# Shaping a minibinder against an AbiEi family antitoxin domain

A histidine on a loop of the target marked this site, with a lysine and an arginine just before it and an isoleucine on a nearby strand. The target was a type IV toxin-antitoxin system AbiEi family antitoxin domain-containing protein from Bacteroidota, and the binder was a helical protein of 63 residues. All structures and effects on binding here were computational predictions, not measurements.

Target sequence: MEIKKKDIAKKLKPGMVFRRENASIWSKAVDRDLKELLEVGTLKKAATGLYYVPRKSVYGVLPPDDKELVAGFLKDPNFLLTSPNNFNTLGLGTTQLYNSKIVYNRKRHGKHTLAGKTFDFRIRHAFPKKLNDLFLFVDLVNNIDYLAENKQLLLQKIKAKAQTLDRTELKKQVLKYGTERTKKFFKTNQLI

Starting binder: SEEEKELFKPFSQSYEDLTEQEPDLTPEQLYKQSRANFFEIADGLGYKGFTLEDFEEFYARVQ

The predicted pose of the binder on its target:
Amino acid sequence: MEIKKKDIAKKLKPGMVFRRENASIWSKAVDRDLKELLEVGTLKKAATGLYYVPRKSVYGVLPPDDKELVAGFLKDPNFLLTSPNNFNTLGLGTTQLYNSKIVYNRKRHGKHTLAGKTFDFRIRHAFPKKLNDLFLFVDLVNNIDYLAENKQLLLQKIKAKAQTLDRTELKKQVLKYGTERTKKFFKTNQLI
Amino acid sequence: SEEEKELFKPFSQSYEDLTEQEPDLTPEQLYKQSRANFFEIADGLGYKGFTLEDFEEFYARVQ
Repeated sequence: MEIKKKDIAKKLKPGMVFRRENASIWSKAVDRDLKELLEVGTLKKAATGLYYVPRKSVYGVLPPDDKELVAGFLKDPNFLLTSPNNFNTLGLGTTQLYNSKIVYNRKRHGKHTLAGKTFDFRIRHAFPKKLNDLFLFVDLVNNIDYLAENKQLLLQKIKAKAQTLDRTELKKQVLKYGTERTKKFFKTNQLI
Repeated sequence: SEEEKELFKPFSQSYEDLTEQEPDLTPEQLYKQSRANFFEIADGLGYKGFTLEDFEEFYARVQ
């Protein structure tokens, strides 16, 4: 009975993230159908033109996974999701916790709120498919001015750490993933 | 040209996003944030040699 008027609802799965233009494949009256589904709580809006189906858990209703939100927002699966909190795993004495996540990508730059979560989108021509410690080490230097850490102390620890790493591999990572400022830092200090 | 549009697409998209998300920025705030974004994007893409004049030309064009 209501299924014919809400063909979109038949396609929805918990945790699904989709754009308005994707929904037009399933419905001839997409704006009306989306409005109705939003009103009853079947859908929520993540951002302009971006929607999600809430997930259910034993603890209540959950938003989608961050990777799903970001992929939907970018219309591109090619990105690297990380966080400044990951720098704390490098053993360099950083301790601060940050609420936002970093998205290295090819399309968008700036802060965006998706489903109540803050993402800092940063355009880069290259980024690895998966996080790894050597990338994170280089990226720490890329991000040092954004951190609420003692910069001079951290730079001393970075220099010491760099001297314990394989120089050839470090050079490859710096040249591929370092900003121009980061490349200059490593070269000037003879770390690569 | 299409080449110029494609080259500056990340820059233009960033400006559009900023104005949509922060409609209440003063002209001074919009200029400053747009300038920061411009050079951050340029650096992230590996573009060297962009000057303040390059930004000013871009900014005038997107107004």

That histidine, the target's His109, touched both of the binder's first two helices. Each candidate below changed the binder and was compared with the incumbent, the best design up to that point.

## Aspartate 17 to phenylalanine, asparagine 37 to aspartate, glycine 44 to phenylalanine, lysine 48 to threonine

When these changes were introduced into the starting design, predicted binding was greatly weakened. No reliable pose emerged. In the incumbent, Asp17 on the first helix and Lys48 on a loop formed salt bridges with the target's Arg108 and Glu180, respectively. On the second helix, Asn37 lay against the target's His109, and Gly44 hydrogen-bonded backbone to backbone with its His125. Lost charge pairs or added bulk could each have been responsible.

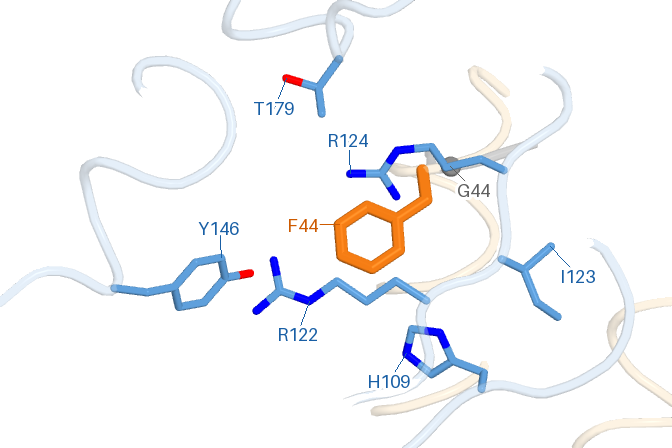
Glycine 44 to phenylalanine near the target's His109, Ile123 and Arg124, with the old side chain gray, the new one orange and target residues blue. Each close-up shows one of several predicted models, with close polar atoms joined by dashes; some don't hold up in repeat predictions, and the text doesn't count them.

## Glutamate 40 to proline

In this binder, glutamate 40 to proline reduced predicted binding. The glutamate had hydrogen-bonded to the target's His109, which proline only grazed. Proline also lacks the backbone hydrogen that a helix relies on, so it may have strained the second helix.

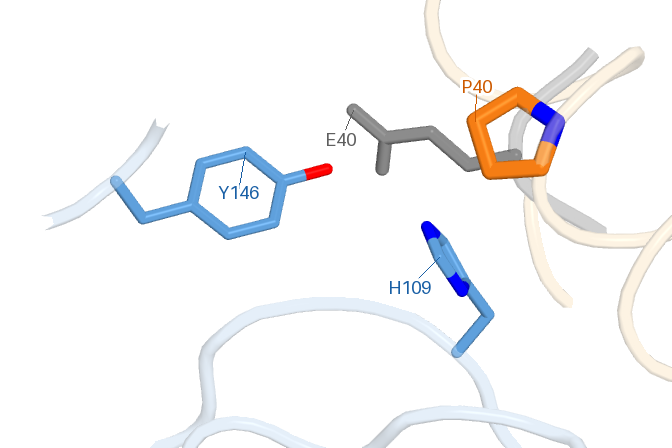
Glutamate 40 to proline beside the target's His109 and Tyr146.

## Proline 10 to methionine, glutamate 40 to valine, glycine 44 to tyrosine, lysine 48 to glutamate

In our computational screen, this combination was predicted to weaken binding severely. The binder could not be placed with confidence. Pro10, on the first helix, had only brushed the target's Lys107 and Ile123. Valine could not reproduce the hydrogen bond of Glu40, tyrosine added bulk where the backbones met, and glutamate at 48 might have repelled the target's Glu180.

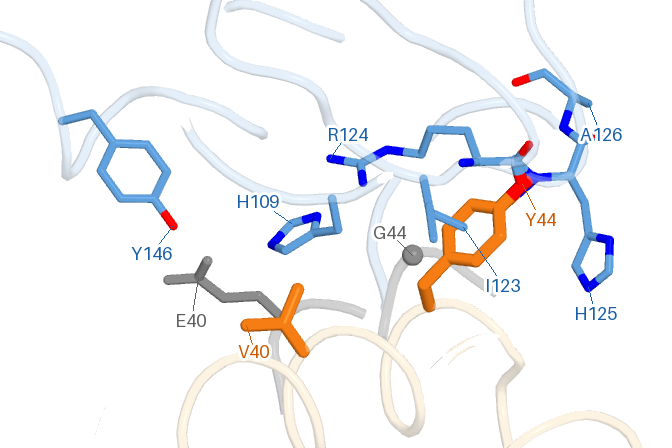
Glycine 44 to tyrosine and glutamate 40 to valine near the target's His109, Ile123 and His125.

## Aspartate 17 to isoleucine, asparagine 37 to glutamate, glutamate 40 to methionine, aspartate 43 to glutamate

Regarding the target, this variant was predicted to be a far worse binder than the incumbent. Its pose was too uncertain to interpret. Isoleucine could replace neither the salt bridge from Asp17 to the target's Arg108 nor its hydrogen bond to His112. The other changes altered second-helix residues facing the target's His109 and Thr179, so the cause remained unresolved.

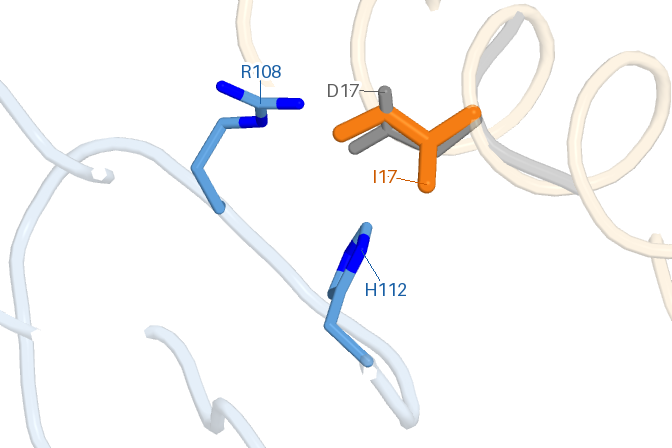
Aspartate 17 to isoleucine, overlaid on the earlier design's pose, beside the target's Arg108 and His112.

## Aspartate 17 to asparagine, glutamate 20 to aspartate, isoleucine 41 to asparagine

When these changes entered the incumbent, modelled binding fell sharply. Again there was no dependable pose. Asparagine at 17 kept the shape but lost the charge, while aspartate at 20 shortened a first-helix side chain that had hydrogen-bonded to the target's Thr48. Asparagine at 41, on the second helix, put a polar group where isoleucine had packed against the target's His109 and Ile123.

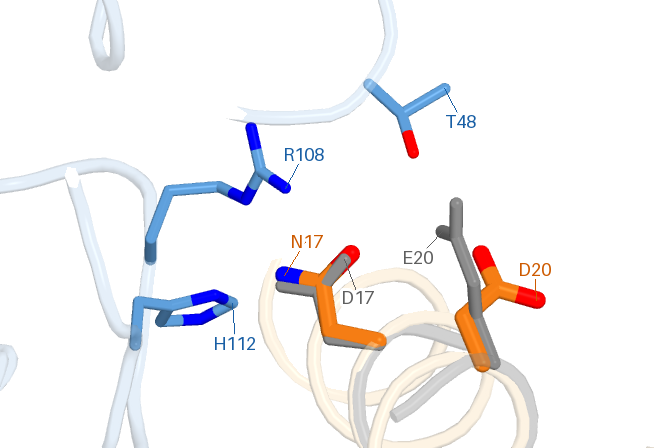
Aspartate 17 to asparagine and glutamate 20 to aspartate, overlaid on the earlier design's pose, with the target's Thr48, Arg108 and His112.

## Proline 10 to valine

In this binder, proline 10 to valine boosted predicted binding. Valine packed against the target's Ile123, which proline had hardly reached. Elsewhere, the binder's Glu6 gained a salt bridge to the target's Arg106, while Asn37 gained a hydrogen bond and Glu40 a packing contact with the target's His109. A compact hydrophobic side chain probably seated the first helix better, and removing proline may also have steadied it. This candidate became the incumbent.

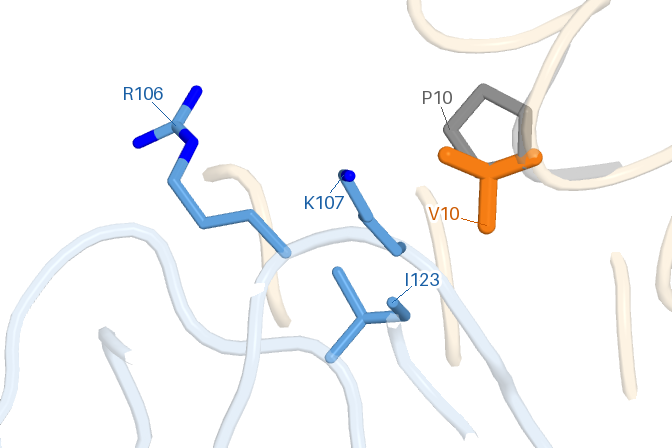
Proline 10 to valine beside the target's Arg106, Lys107 and Ile123.

## Isoleucine 41 to histidine

In our computational screen, isoleucine 41 to histidine was predicted to weaken binding drastically. This change alone left the binder without a credible pose. Isoleucine had touched both His109 and Ile123 of the target, and a flat, polar ring was probably a poor substitute for its branched hydrocarbon.

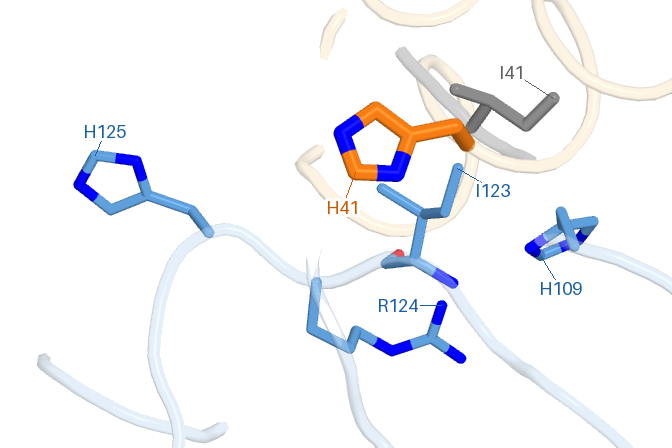
Isoleucine 41 to histidine near the target's His109, Ile123 and His125.

## Serine 14 to tyrosine, isoleucine 41 to valine, leucine 45 to alanine, lysine 48 to isoleucine

Regarding the target, this candidate was computed to bind far worse than the incumbent. No trustworthy pose was found. Tyrosine may have crowded the target's His109, where Ser14 of the first helix had rested. Valine and alanine trimmed two second-helix side chains covering the target's Ile123, and isoleucine at 48 could not pair with its Glu180.

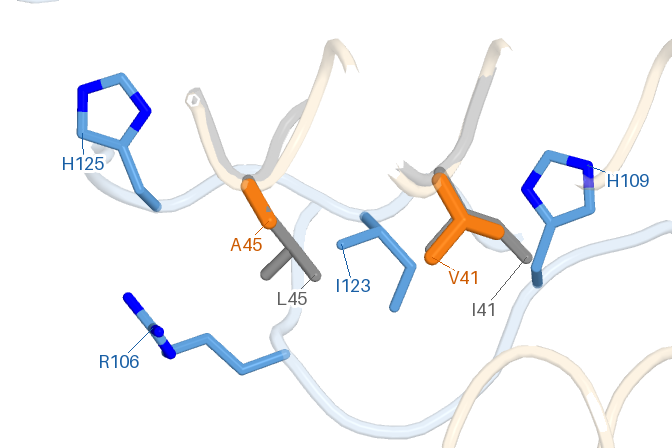
Leucine 45 to alanine and isoleucine 41 to valine, overlaid on the earlier design's pose, near the target's His109 and Ile123.

## Glutamate 6 to arginine, glutamine 33 to arginine, asparagine 37 to aspartate, tyrosine 59 to phenylalanine

When these changes were made in the incumbent, predicted binding improved. Arg6, on the first helix, traded the salt bridge with the target's Arg106 for a hydrogen bond to that residue's backbone. Asp37 kept the hydrogen bond and packing with the target's His109, and its charge may have suited that basic loop. Positions 33 and 59, on the second and third helices, had no persistent target contact before or after.

The binder's Ser14 and Gln21 gained hydrogen bonds to the target's backbone, but Glu20 and Glu40 lost their hydrogen bonds and Ile41 lost its packing on the target's Ile123. This mixed exchange did not clearly explain the gain. All four changes were carried forward.

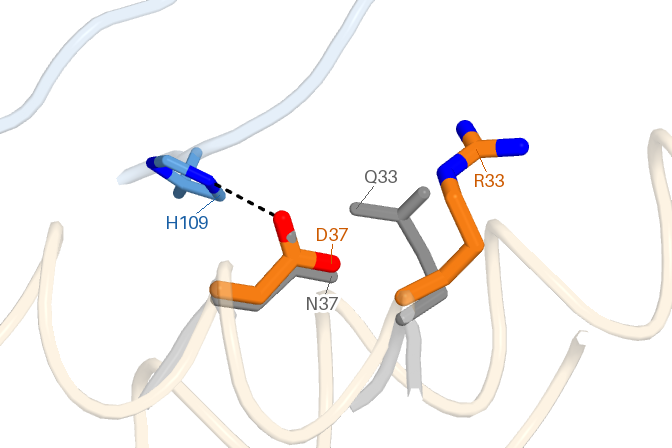
Asparagine 37 to aspartate and glutamine 33 to arginine, shown with the target's His109.

## Serine 14 to alanine, leucine 45 to phenylalanine, glycine 46 to alanine

In this binder, these three changes boosted computed binding. Ala14 gave up the hydrogen bond to the backbone of the target's His109 but still packed there. Phe45 reached the target's Arg106 as well as Ile123, and Ala46, in the following loop, settled against its His125, which glycine had scarcely touched.

The binder's Val10 gained contact with the target's Lys107 and Ile41 regained Ile123, although Arg6 lost its hydrogen bond. Broader nonpolar packing plausibly outweighed the lost bonds, though no single change could be credited. This candidate became the incumbent.

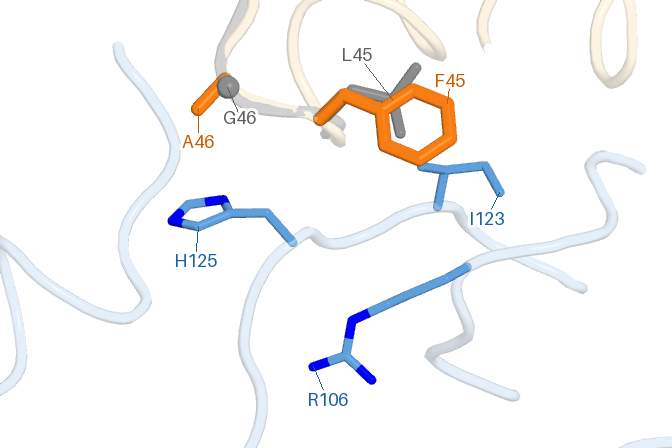
Leucine 45 to phenylalanine and glycine 46 to alanine beside the target's Arg106, Ile123 and His125.

## Valine 10 to isoleucine, isoleucine 41 to arginine, phenylalanine 45 to tyrosine, alanine 46 to arginine

In our computational screen, this set was predicted to weaken binding greatly. The binder had no well-defined placement. Positions 10, 41 and 45 had all packed on the target's Ile123, and 46 on its His125. Two long, positive side chains probably suited this snug patch poorly, with target arginines nearby, though the subtler changes may also have contributed.

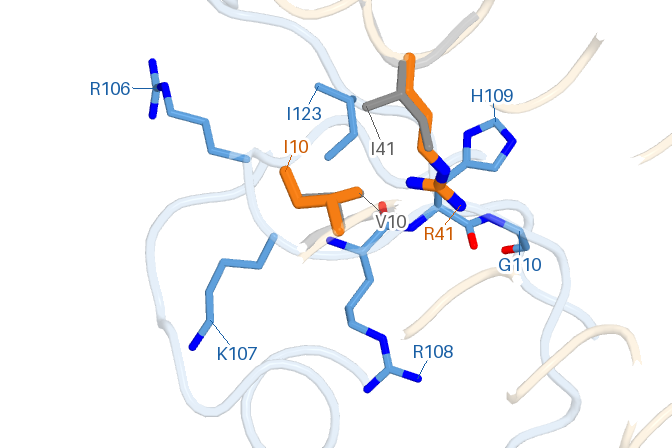
Valine 10 to isoleucine and isoleucine 41 to arginine, overlaid on the earlier design's pose, near the target's Lys107, His109 and Ile123.

## Valine 10 to tryptophan, aspartate 43 to glutamine, phenylalanine 45 to tryptophan

Regarding the target, this variant was modelled as a much worse binder than the incumbent. Trp10 kept the target's Ile123 but exchanged Lys107 for Arg106, while Trp45 left Ile123 and lay against Arg106, Arg124 and His125. Gln43, like the aspartate, only skimmed the target. The binder's Lys48 gained packing on the target's Glu180, but Gly44 lost a hydrogen bond to His125. Two large rings may have overfilled the space around Ile123.

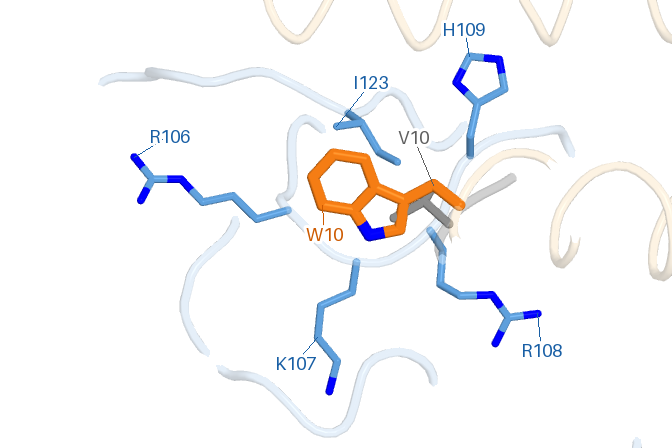
Valine 10 to tryptophan near the target's Arg106, Lys107 and Ile123.

## Glutamate 40 to glutamine, glycine 44 to phenylalanine, phenylalanine 45 to leucine

When these changes were introduced into the incumbent, expected binding dropped steeply. Gln40 hydrogen-bonded to the target's His109 instead of packing on it, and Leu45 kept Ile123 but lost Arg106. Phe44 lay against the target's His109, Arg122 and Arg124, without glycine's backbone bonds to His125. The pose shifted, and the binder's Val10, Ala14 and Asp37 each lost an interaction. A ring at 44 probably prevented the backbones from approaching closely.

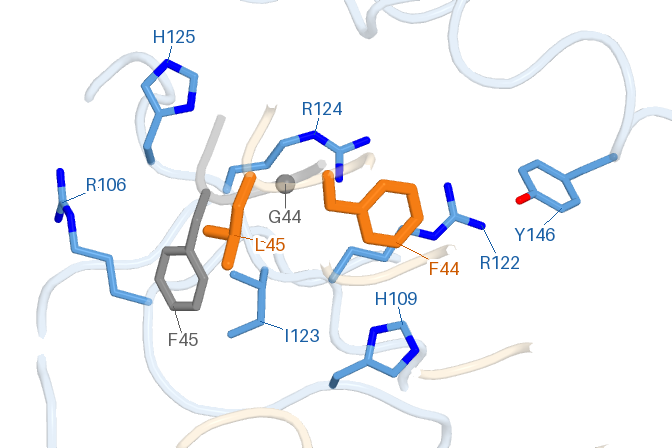
Glycine 44 to phenylalanine and phenylalanine 45 to leucine near the target's His109, Arg122, Arg124 and His125.

## Glutamine 13 to arginine, alanine 46 to serine, lysine 48 to tyrosine

In this binder, these changes sharply reduced predicted binding. Arg13, on the first helix, packed on the target's Arg108 as glutamine had, but brought two positive charges together. Ser46 replaced packing with a hydrogen bond to the target's His125, and Tyr48 leaned on its Glu180, which lysine had by then only grazed. The binder's Asp17 and Gly44 each lost a hydrogen bond, to the target's His112 and His125 respectively. Repulsion and these losses may have outweighed the new contacts.

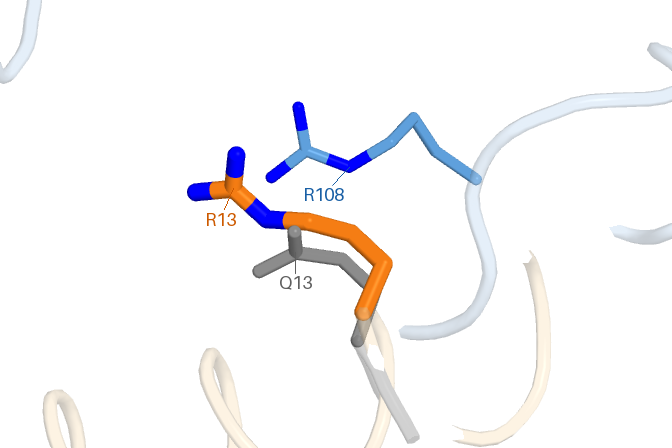
Glutamine 13 to arginine beside the target's Arg108.

## Glutamine 21 to leucine

In our computational screen, glutamine 21 to leucine was predicted to leave binding essentially unchanged. From the first helix, glutamine had hydrogen-bonded to the target's His112 and the backbone of Lys111, whereas leucine made only glancing contact. Those bonds apparently added little, perhaps because water could satisfy the same groups. The incumbent kept its glutamine.

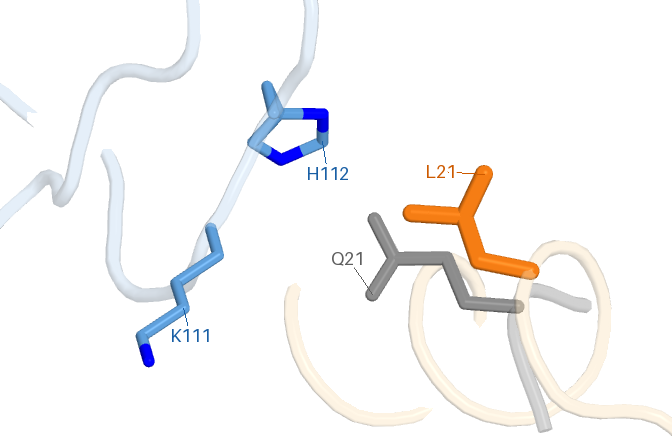
Glutamine 21 to leucine beside the target's Lys111 and His112.

## What this target wanted from a binder

The best design carried Arg6, Val10, Ala14, Arg33, Asp37, Phe45 and Ala46 as its changes. It had a confidently modelled interface and was predicted to bind far better than the starting design.

Final binder: SEEEKRLFKVFSQAYEDLTEQEPDLTPEQLYKRSRADFFEIADGFAYKGFTLEDFEEFFARVQ

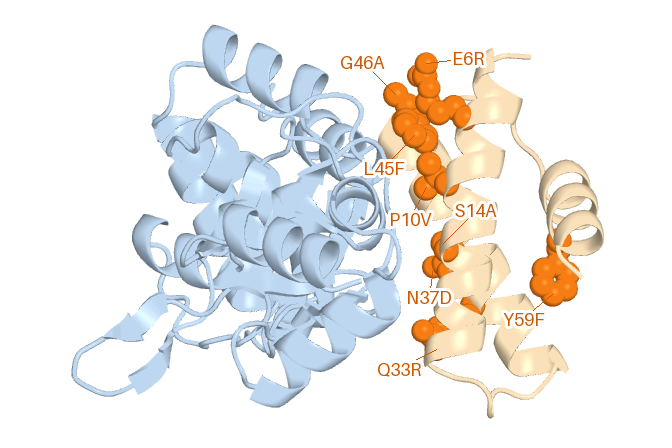
The final complex, with the target pale blue, the binder pale orange and side chains that differ from the start as orange spheres.

The predictions favored hydrophobic cover for the target's Ile123: compact valine at binder position 10, isoleucine at 41 and phenylalanine at 45. Around the target's His109, they favored a small residue at 14, a hydrogen-bonding aspartate at 37 and packing from Glu40 and Ile41. At the target's His125, they favored glycine at 44 for backbone hydrogen bonding, with alanine beside it at 46. The target's Arg108 was best met by a negative charge at 17 and neutral glutamine at 13, while the hydrogen bonds of the binder's Gln21 appeared dispensable.

Single changes argued against proline at 40 and histidine at 41. More tentatively, since they appeared only in combinations, the predictions disfavored other replacements of Ile41, rings at 44, tryptophans at 10 and 45, loss of the charge at 17 and a positive charge at 13.